# An antibody Fv against a Pseudomonadota ATPase

The surface this antibody covers is mostly helical. An arginine-rich helix runs through its middle and ends in a short loop, with neighbouring helices on one side and strands on the other. The target is an ATPase from Pseudomonadota, possibly a single domain of it. All structures and outcomes here are predictions, and none rests on a binding measurement.

Target sequence: MNLRYILTGGPGAGKSTLLQALSDAGIATQPESGRAIIREQQQQGGNALPWADRLAFAMRMLERDIDGWKVHENATAPVLFDRGIPDSLGYLQLCGLDAPPRMTNAVRDCRYAPRVFFAPPWRDIYRQDDERRQSWDEAAATARVMLRLYRACGYQVVMVPPLTAAARARWLRARLITG

Starting antibody: VH: QVQLPESGPRLVKPSETLSLTCSVSGESIDGSFYKWTWIRQHPGKGLEWIGNIYFTETTYYSPSLKTRLTISIDTSKNQFYLRLNSATAADTAVYYCARTEFRLKPGGFIIVYMHVWGQGTTVTVSS VL: DIVMTQSPLSLPVTPGEPASISCRSSQSVQDPLDLVDLDWYLQKPGQSPQLLIYLGSNRASGVPDRFSGSGSGTYFTLKISRVEAEDVGVYYCMQEYQYPFTFGQGTKVEIK

Structure prediction before any mutation:
């Protein structure tokens, strides 16, 4: 049984709040790789950053994600990953960059649980002014790429409903392991 | 030009296995975001989705057929396969293979690129 | 299973006039990002089906602009602005929102 589940989505989707609520309820989580890579590169003076060498940044995210995937290979309880290997491929697509074979091979070979949970962005918050509306459009574009990419990789994408954080956590917890 | 000829026996006896091959010509099926689909059409009836397989080898099957159905892919031969065990007369149909390719563009555009269908092959299940 | 119901099942047409086919799903096939997982196919006499419309409203490559798809939620329409003799055949809608994927029962379009 593959117990490595993905929670993904666009920015502004409440994913961090949801992950915290699940962690507080005793669900093991694996943090996303992007922030960790940024911190490491800034500390080391490296250029593998989203505002510098974006391909190198994506490939470092990939290697960290592969490590996280391997660490949980023999998990006996659900582990919820904050994004996954396909998100790094989606990042390259958003950047207009070709994915090296290492990336596409990892997407094929390092499989997560068949159901992927997707948190869409909050539309109503970003419609209060023009700047928020523009930010929502960018978040929605990112979300559409990730949604269709996960589907193209053979996953069944399950939308997290627009409920309170506590209700979303209960909804998602009920679907881990039982589905 | 991509083409998807179907092949396999046109006559299958009841209780035997219905086996079909979809051969891909004009492009390699290696390493791309493809969805490979089997669809059938009973005589005088509409279309029925029966299953698909992704480049990741993940499969999805029609619930009515899943206990008898196997779909597989062999990228080295540029082929994908349908195997339906314990055939009955109800499995008599024209069988089509089809392909969907996904294209993602910068800025969040999603293009479902080419939905290519084979010409279809008629399989009769009869004693 | 999501049931797809087409109307009409038979549509006699006069060349040069518009035609419209509807498709209703037993539950929504639209995701929260407003993408519609509904496709339209045409099967001309003696031919394999061919994709006309994907994601609710996008014309497939090579499909004339007289074909248009619209709709949301549970109700969808395929329109042909000016029917031509080559448009005869059986039209199917199909949802790709949730497994198992399902087709409508078909709409046979034929010349009066």
């Amino acid at each position: 049984m593959n117990l490595r589940y993905i929670l993904t989505g666009g920015p502004g989707a409440g994913k961090s709040t949801l992950l915290q609520a699940l962690s507080d309820a005793g669900i093991a989580t694996q943090p996303e790789s992007g922030r960790a890579i940024i911190r490491e590169q800034q500390q080391q003076g490296g250029n593998a950053l989203p505002w510098a060498d974006r391909l190198a940044f994506a490939m470092r995210m990939l290697e960290r994600d592969i490590d996280g995937w391997k660490v949980h290979e023999n998990a006996t309880a659900p582990v919820l990953f904050d994004r996954g290997i396909p998100d790094s491929l989606g990042y390259l697509q958003l950047c207009g960059l070709d994915a090296p074979p290492r990336m596409t091979n990892a997407v094929r070979d390092c499989r997560y649980a068949p159901r992927v949970f997707f948190a869409p962005p909050w539309r109503d918050i970003y419609r209060q002014d023009d700047e928020r509306r523009q930010s929502w459009d960018e978040a929605a574009a990112t979300a559409r790429v990730m949604l269709r990419l996960y589907r193209a990789c053979g996953y069944q994408v399950v939308m997290v409903p627009p409920l309170t954080a506590a209700a979303r956590a209960r909804w998602l917890r009920a679907r881990l392991i039982t589905g | 030009q991509v083409q998807l000829p179907e092949s396999g026996p046109r006559l299958v006896k009841p209780s035997e296995t219905l086996s079909l091959t979809c051969s891909v010509s004009g492009e390699s099926i290696d390493g791309s975001f493809y969805k490979w689909t089997w669809i059938r059409q009973h005589p005088g009836k509409g279309l029925e989705w029966i299953g698909n397989i992704y480049f990741t080898e993940t499969t999805y099957y029609s619930p009515s057929l899943k206990t008898r159905l196997t779909i597989s892919i062999d990228t080295s031969k540029n082929q994908f396969y349908l195997r339906l065990n314990s055939a009955t007369a109800a499995d008599t149909a024209v069988y089509y293979c089809a392909r969907t390719e996904f294209r993602l563009k910068p800025g969040g555009f999603i293009i479902v690129y080419m939905h290519v269908w084979g010409q279809g092959t008629t399989v009769t299940v009869s004693s | 299973d999501i049931v797809m119901t087409q109307s009409p099942l038979s549509l006699p047409v006069t060349p040069g006039e518009p035609a419209s086919i509807s498709c209703r799903s037993s539950q929504s096939v639209q995701d929260p990002l407003d993408l519609v997982d509904l496709d339209w196919y045409l099967q001309k006499p003696g031919q394999s089906p061919q994709l006309l419309i994907y994601l609710g409203s996008n014309r497939a490559s090579g499909v004339p602009d007289r074909f248009s798809g619209s709709g949301s939620g549970t109700y969808f329409t395929l329109k042909i602005s000016r029917v031509e003799a080559e448009d005869v055949g059986v039209y199917y809608c199909m949802q790709e929102y949730q497994y198992p994927f399902t087709f409508g029962q078909g709409t046979k379009v034929e010349i009066k």

Binder residues carry the label HC (heavy chain) or LC (light chain), while unlabelled residues belong to the target. Numbering is sequential along each chain. Each mutant is compared with its parent, the best design up to that point.

## The end of the central helix

The first mutant combines HC Y54V with LC D37G and ranks far lower than the starting design. In the parent, HC Tyr54 of CDR-H2 lies against Ala152 and Gly154, where the central helix turns into the loop. LC Asp37 of CDR-L1 forms a salt bridge with Arg151. The mutant gives up both a ring and a charge, and its position on the target cannot be modelled reliably. Either loss could be responsible.

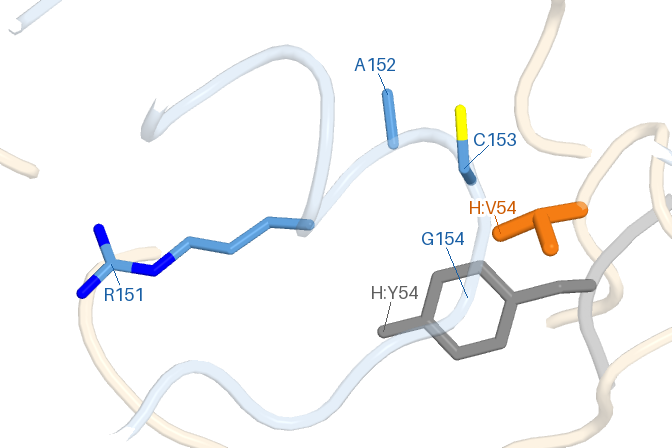
HC Y54V near Arg151, Ala152, Cys153 and Gly154, with the old side chain in gray, the new one in orange and target residues in blue. Here and below, any dashes link polar atoms that lie close in one sampled model; the description keeps to bonds found in a majority of the models.

HC F33L, in CDR-H1, is predicted to diminish binding severely. The parent's HC Phe33 touches Leu89 and Ala152, spanning two helices, whereas the leucine mutant yields no trustworthy complex. Leucine is also hydrophobic, so the result suggests that the size or flat shape of the ring matters here.

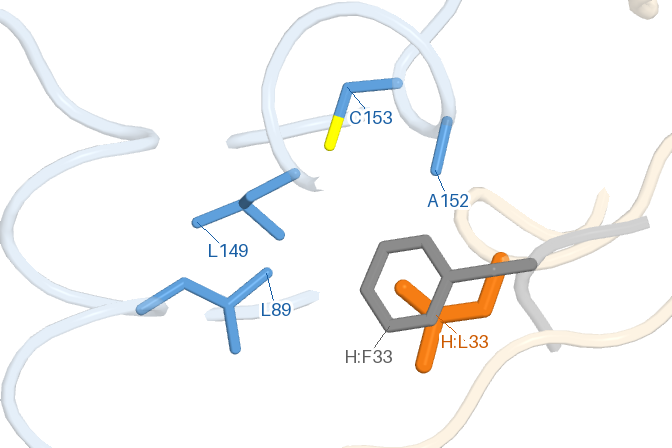
HC F33L beside Leu89, Leu149, Ala152 and Cys153.

Pairing HC Y54I with LC D31Y gives a mutant that underperforms badly in silico. Isoleucine replaces the ring over Ala152 and Gly154. Meanwhile LC Asp31, which pairs with Arg151 and touches Met159, becomes bulky and neutral. The binding arrangement is again uncertain, and the two effects cannot be separated.

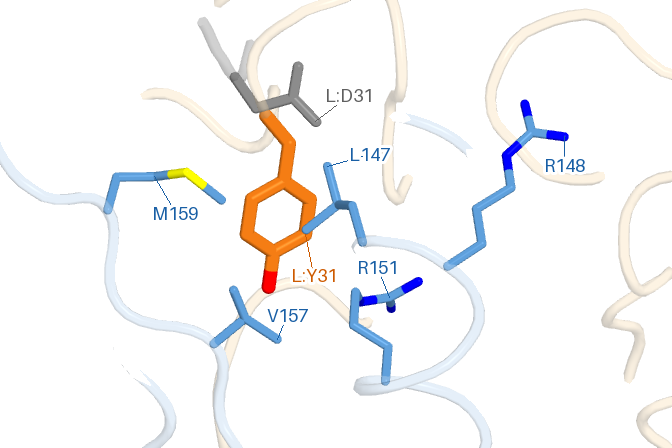
LC D31Y among Leu147, Arg148, Arg151, Val157 and Met159.

## CDR-H3 and the patch under CDR-L1

HC P106K together with LC L33F is predicted to boost binding. In the parent, LC Leu33 sits among Phe118, Pro121, Ala143, Arg144 and Leu147, and its backbone makes a hydrogen bond to Arg144. LC Phe33 loses that bond but keeps all those neighbours and also reaches Ala140. Nearby, LC Asp31 trades Met159 for Leu147, and LC Pro32 leaves Pro120. In CDR-H3, HC Pro106 touches Gly96, but the lysine finds no lasting partner.

A larger ring filling a mostly nonpolar patch is a plausible explanation, although removing a proline could also reshape CDR-H3. Neither mutation is tested alone, and both pass into the new parent.

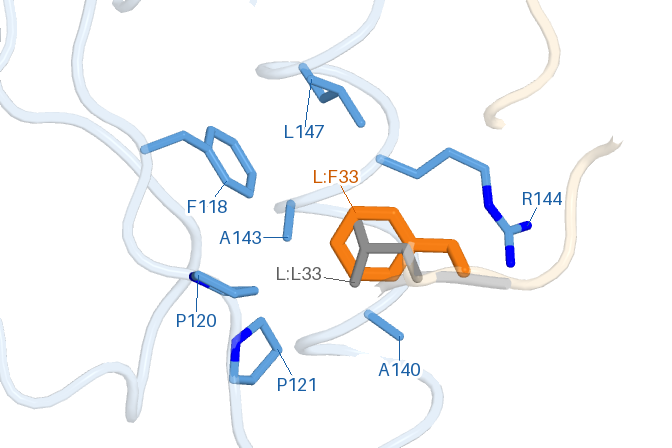
LC L33F with Phe118, Pro120, Pro121, Ala140, Ala143, Arg144 and Leu147.

## CDR-H2 and the Gly154 loop

The combination of HC Y60L and LC D37E is predicted to be very harmful. HC Tyr60 rests on Gly154 and hydrogen bonds to its backbone, while leucine has no hydroxyl and makes no persistent contact. In this parent, LC Asp37 forms salt bridges with Arg148 and Arg151, but the longer glutamate retains only Arg151. Added contacts from HC Thr56 to Cys153 and from LC Pro32 to Pro120 evidently do not compensate. Both mutations remove polar interactions, so either may contribute.

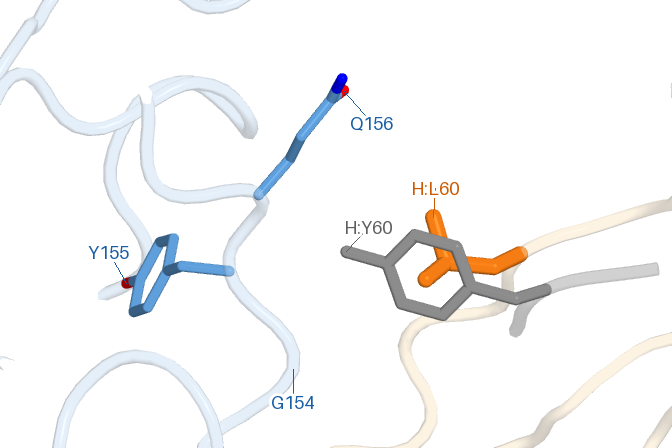
HC Y60L next to Gly154, Tyr155 and Gln156.

On its own, HC Y54S ranks far below the parent. With serine in place of the tyrosine that covers Ala152 and Gly154, no dependable complex emerges. This mutant isolates the position and shows that a hydroxyl on a short side chain is not enough. Alanine and glycine leave the target's surface shallow, and a broad ring probably suits it.

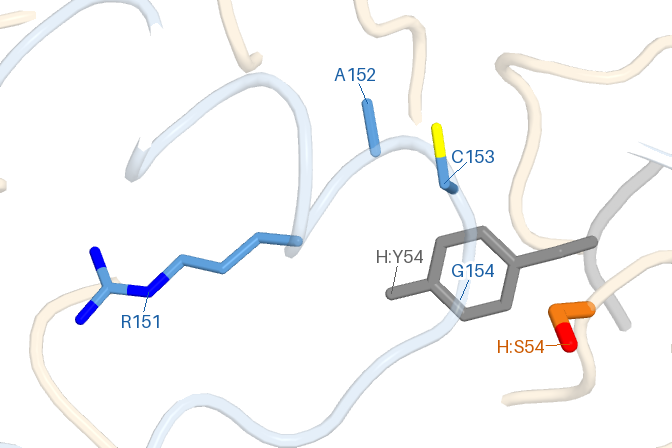
HC Y54S facing Arg151, Ala152, Cys153 and Gly154.

HC Y60M also underperforms by a wide margin in silico. Methionine touches Gln156 but gives up tyrosine's contact with Gly154 and its hydrogen bond to that backbone. HC Thr56 gains contact with Arg108 and Cys153, and LC Pro32 with Pro120, without rescuing the design. Taken with the leucine mutant, this suggests that the loop needs the ring, the hydroxyl or both.

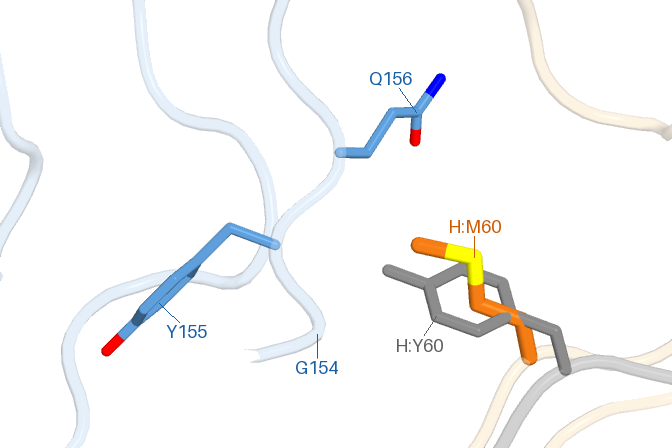
HC Y60M alongside Gly154, Tyr155 and Gln156.

A steep drop in predicted binding follows HC Y54R. Arginine is long enough to replace tyrosine's reach toward Ala152 and Gly154, yet the model cannot place this mutant with confidence. Size alone therefore seems insufficient. A flexible, positive side chain may also be unwelcome so near Arg111 and Arg151.

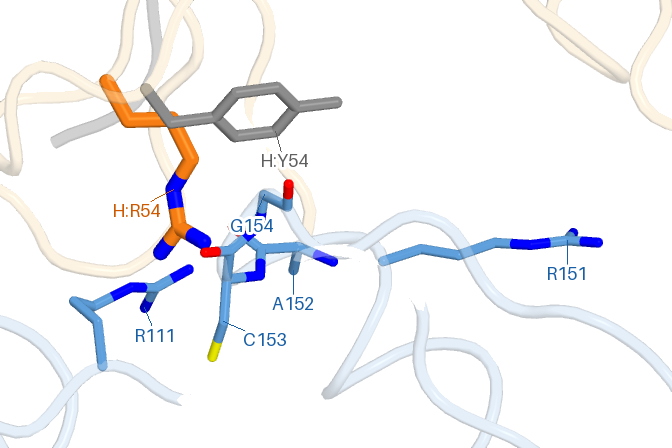
HC Y54R, laid onto the parent's pose, with Arg111, Arg151, Ala152, Cys153 and Gly154.

## The HC loops and the target's arginines

HC V112S, in CDR-H3, outperforms the parent in silico. Neither valine nor serine keeps up any contact with the target at this position. The new interaction appears elsewhere, as a hydrogen bond from the backbone of HC Asp30 to Arg108. The smaller, polar residue may alter how the loops settle, but its own contacts do not explain the gain. The mutation is carried forward.

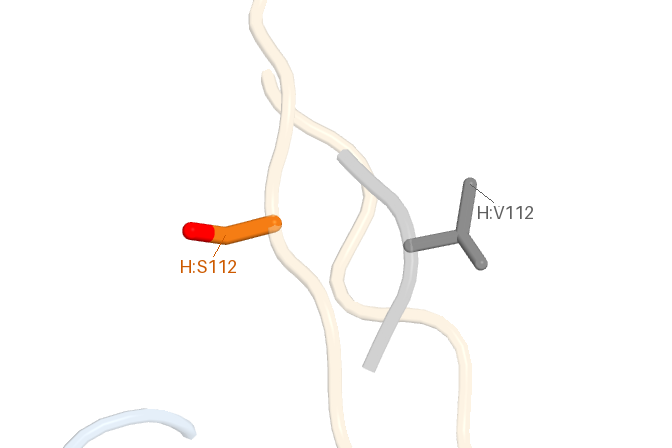
HC V112S, with the parent laid onto the new pose and no target residue close enough to be drawn.

The mutant carrying HC T56F and HC L104S ranks much lower. HC Thr56 touches Arg111 and Cys153 and hydrogen bonds to the Cys153 backbone. Phenylalanine keeps these neighbours and adds Arg108, but cannot make that bond. In CDR-H3, HC Leu104 leans on Gln93, which serine only grazes.

The effects spread further. HC Asp30 and HC Ser32 lose their hydrogen bonds to Arg108, and HC Phe33 shifts from Leu149 to Val107. HC Tyr54 gains a bond to the Arg151 backbone, and HC Phe109 meets Arg144. The lost hydrogen bonds may outweigh these gains, though neither mutation can be blamed individually.

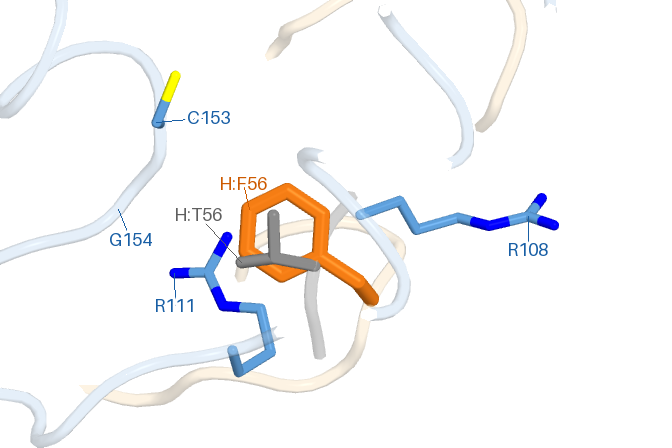
HC T56F near Arg108, Arg111, Cys153 and Gly154.

HC Y54G is predicted to be highly harmful. It removes the side chain covering Ala152 and Gly154 altogether and makes the backbone more flexible, leaving no credible placement on the target. Every replacement tried here lacks an aromatic ring, which supports the inference that tyrosine's flat surface is important.

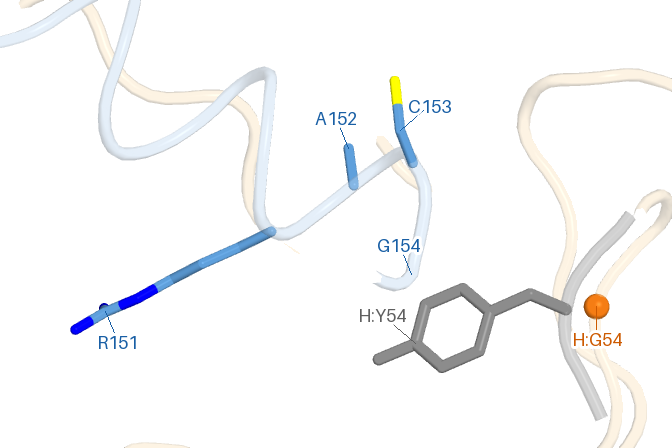
HC Y54G, laid onto the parent's pose, opposite Arg151, Ala152, Cys153 and Gly154.

With LC D37S, predicted binding diminishes, though less drastically. LC Asp37 pairs with Arg148 and Arg151, which project from successive turns of the central helix. Serine is shorter and uncharged, and holds neither. This single mutation suggests that the negative charge is useful, while the earlier glutamate mutant hints that side-chain length may matter too.

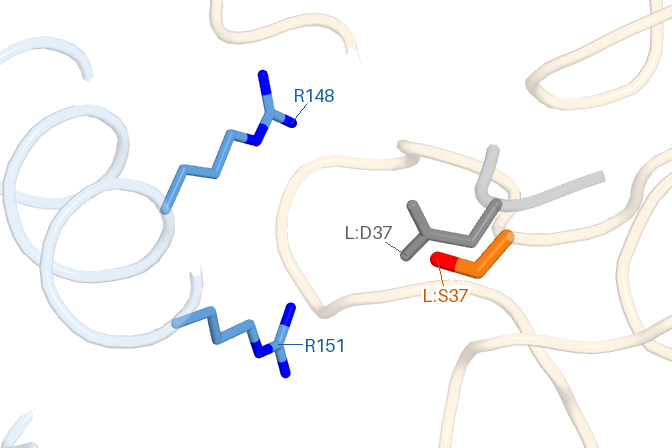
LC D37S beside Arg148 and Arg151.

## The helices flanking the centre

HC F55W, in CDR-H2, is predicted to be helpful. The parent's phenylalanine lies against Arg108 and Cys153. Tryptophan preserves these contacts, extends to Val107 and adds a hydrogen bond to the backbone of Ala152. Elsewhere, HC Thr58 meets Gly154 and LC Leu35 meets Arg144.

The indole probably suits this spot because it offers both a wider nonpolar face and an NH donor. Backbone carbonyls at the end of a helix often lack partners within the helix and can accept such a bond. This mutant becomes the parent.

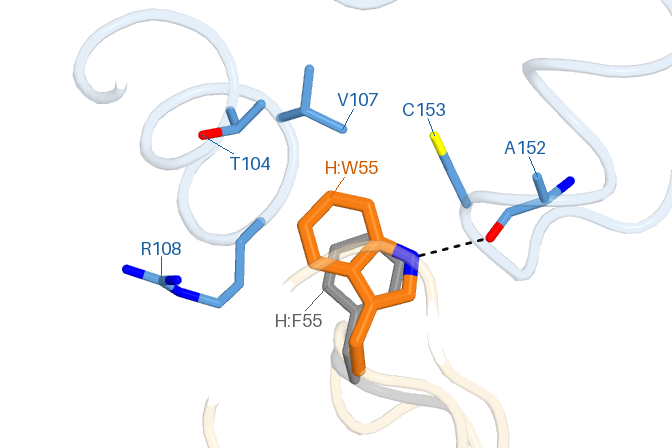
HC F55W among Thr104, Val107, Arg108, Ala152 and Cys153.

HC S32T, in CDR-H1, ranks about level with the parent. Serine and threonine alike only brush Thr104 and Arg108. The extra methyl group appears to meet little that it could fill or disturb, and the parent keeps its serine.

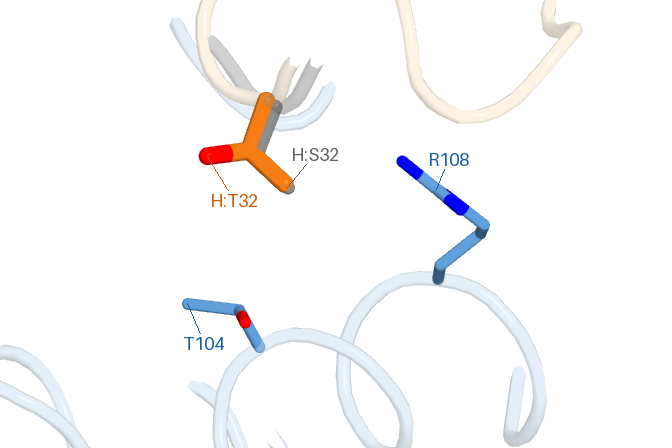
HC S32T close to Thr104 and Arg108.

HC L104F is predicted to be harmless but brings no clear benefit. Leucine touches Gln93, while phenylalanine also reaches Leu89 and Leu149. In addition, HC Phe33 gains Cys153, and the backbone of HC Gly107 bonds to Arg144. The contacts do not explain the unchanged rank, a reminder that a more extensive interface need not be a better one. The leucine stays.

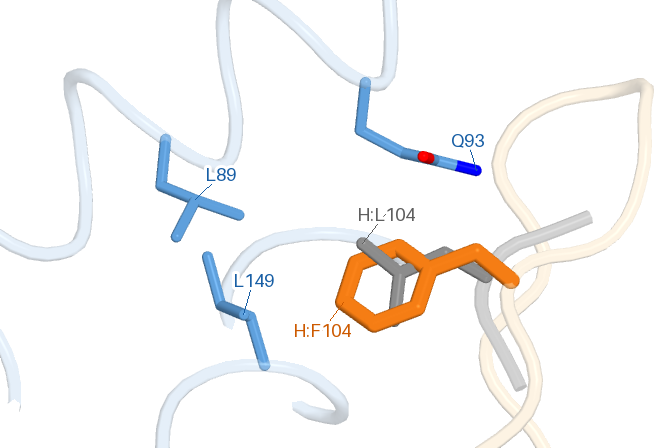
HC L104F with Leu89, Gln93 and Leu149.

## The interface as a whole

The best design carries HC F55W, HC P106K, HC V112S and LC L33F. It far outperforms the starting antibody in silico, and its interface is modelled with confidence.

Final antibody: VH: QVQLPESGPRLVKPSETLSLTCSVSGESIDGSFYKWTWIRQHPGKGLEWIGNIYWTETTYYSPSLKTRLTISIDTSKNQFYLRLNSATAADTAVYYCARTEFRLKKGGFIISYMHVWGQGTTVTVSS VL: DIVMTQSPLSLPVTPGEPASISCRSSQSVQDPFDLVDLDWYLQKPGQSPQLLIYLGSNRASGVPDRFSGSGSGTYFTLKISRVEAEDVGVYYCMQEYQYPFTFGQGTKVEIK

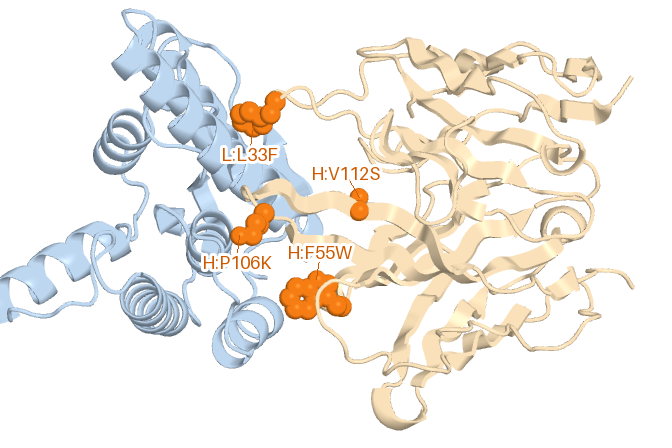
The whole final complex, with the target in pale blue, the binder in pale orange and side chains that differ from the start as orange spheres.

The predictions favor aromatic side chains around the end of the central helix. HC Phe33 spans Leu89, Leu149 and Ala152, and HC Tyr54 covers Ala152 and Gly154. HC Trp55 and HC Tyr60 combine ring contacts with hydrogen bonds to the target's backbone. HC Thr56 bonds to the backbone too, although its contribution is not isolated.

On the LC side, the predictions favor aspartate at LC position 37, facing Arg148 and Arg151, with LC Asp31 supplying further negative charge. The patch around Phe118 and Leu147 accommodates LC Phe33, whose predicted benefit cannot be separated from that of HC Lys106. Away from the target, serine is preferred to valine at HC position 112.

Extra bulk at HC positions 32 and 104 offers no predicted gain. The changes to avoid are neutralizing LC Asp37 and, above all, replacing the rings of HC Phe33, HC Tyr54 or HC Tyr60 with non-aromatic side chains.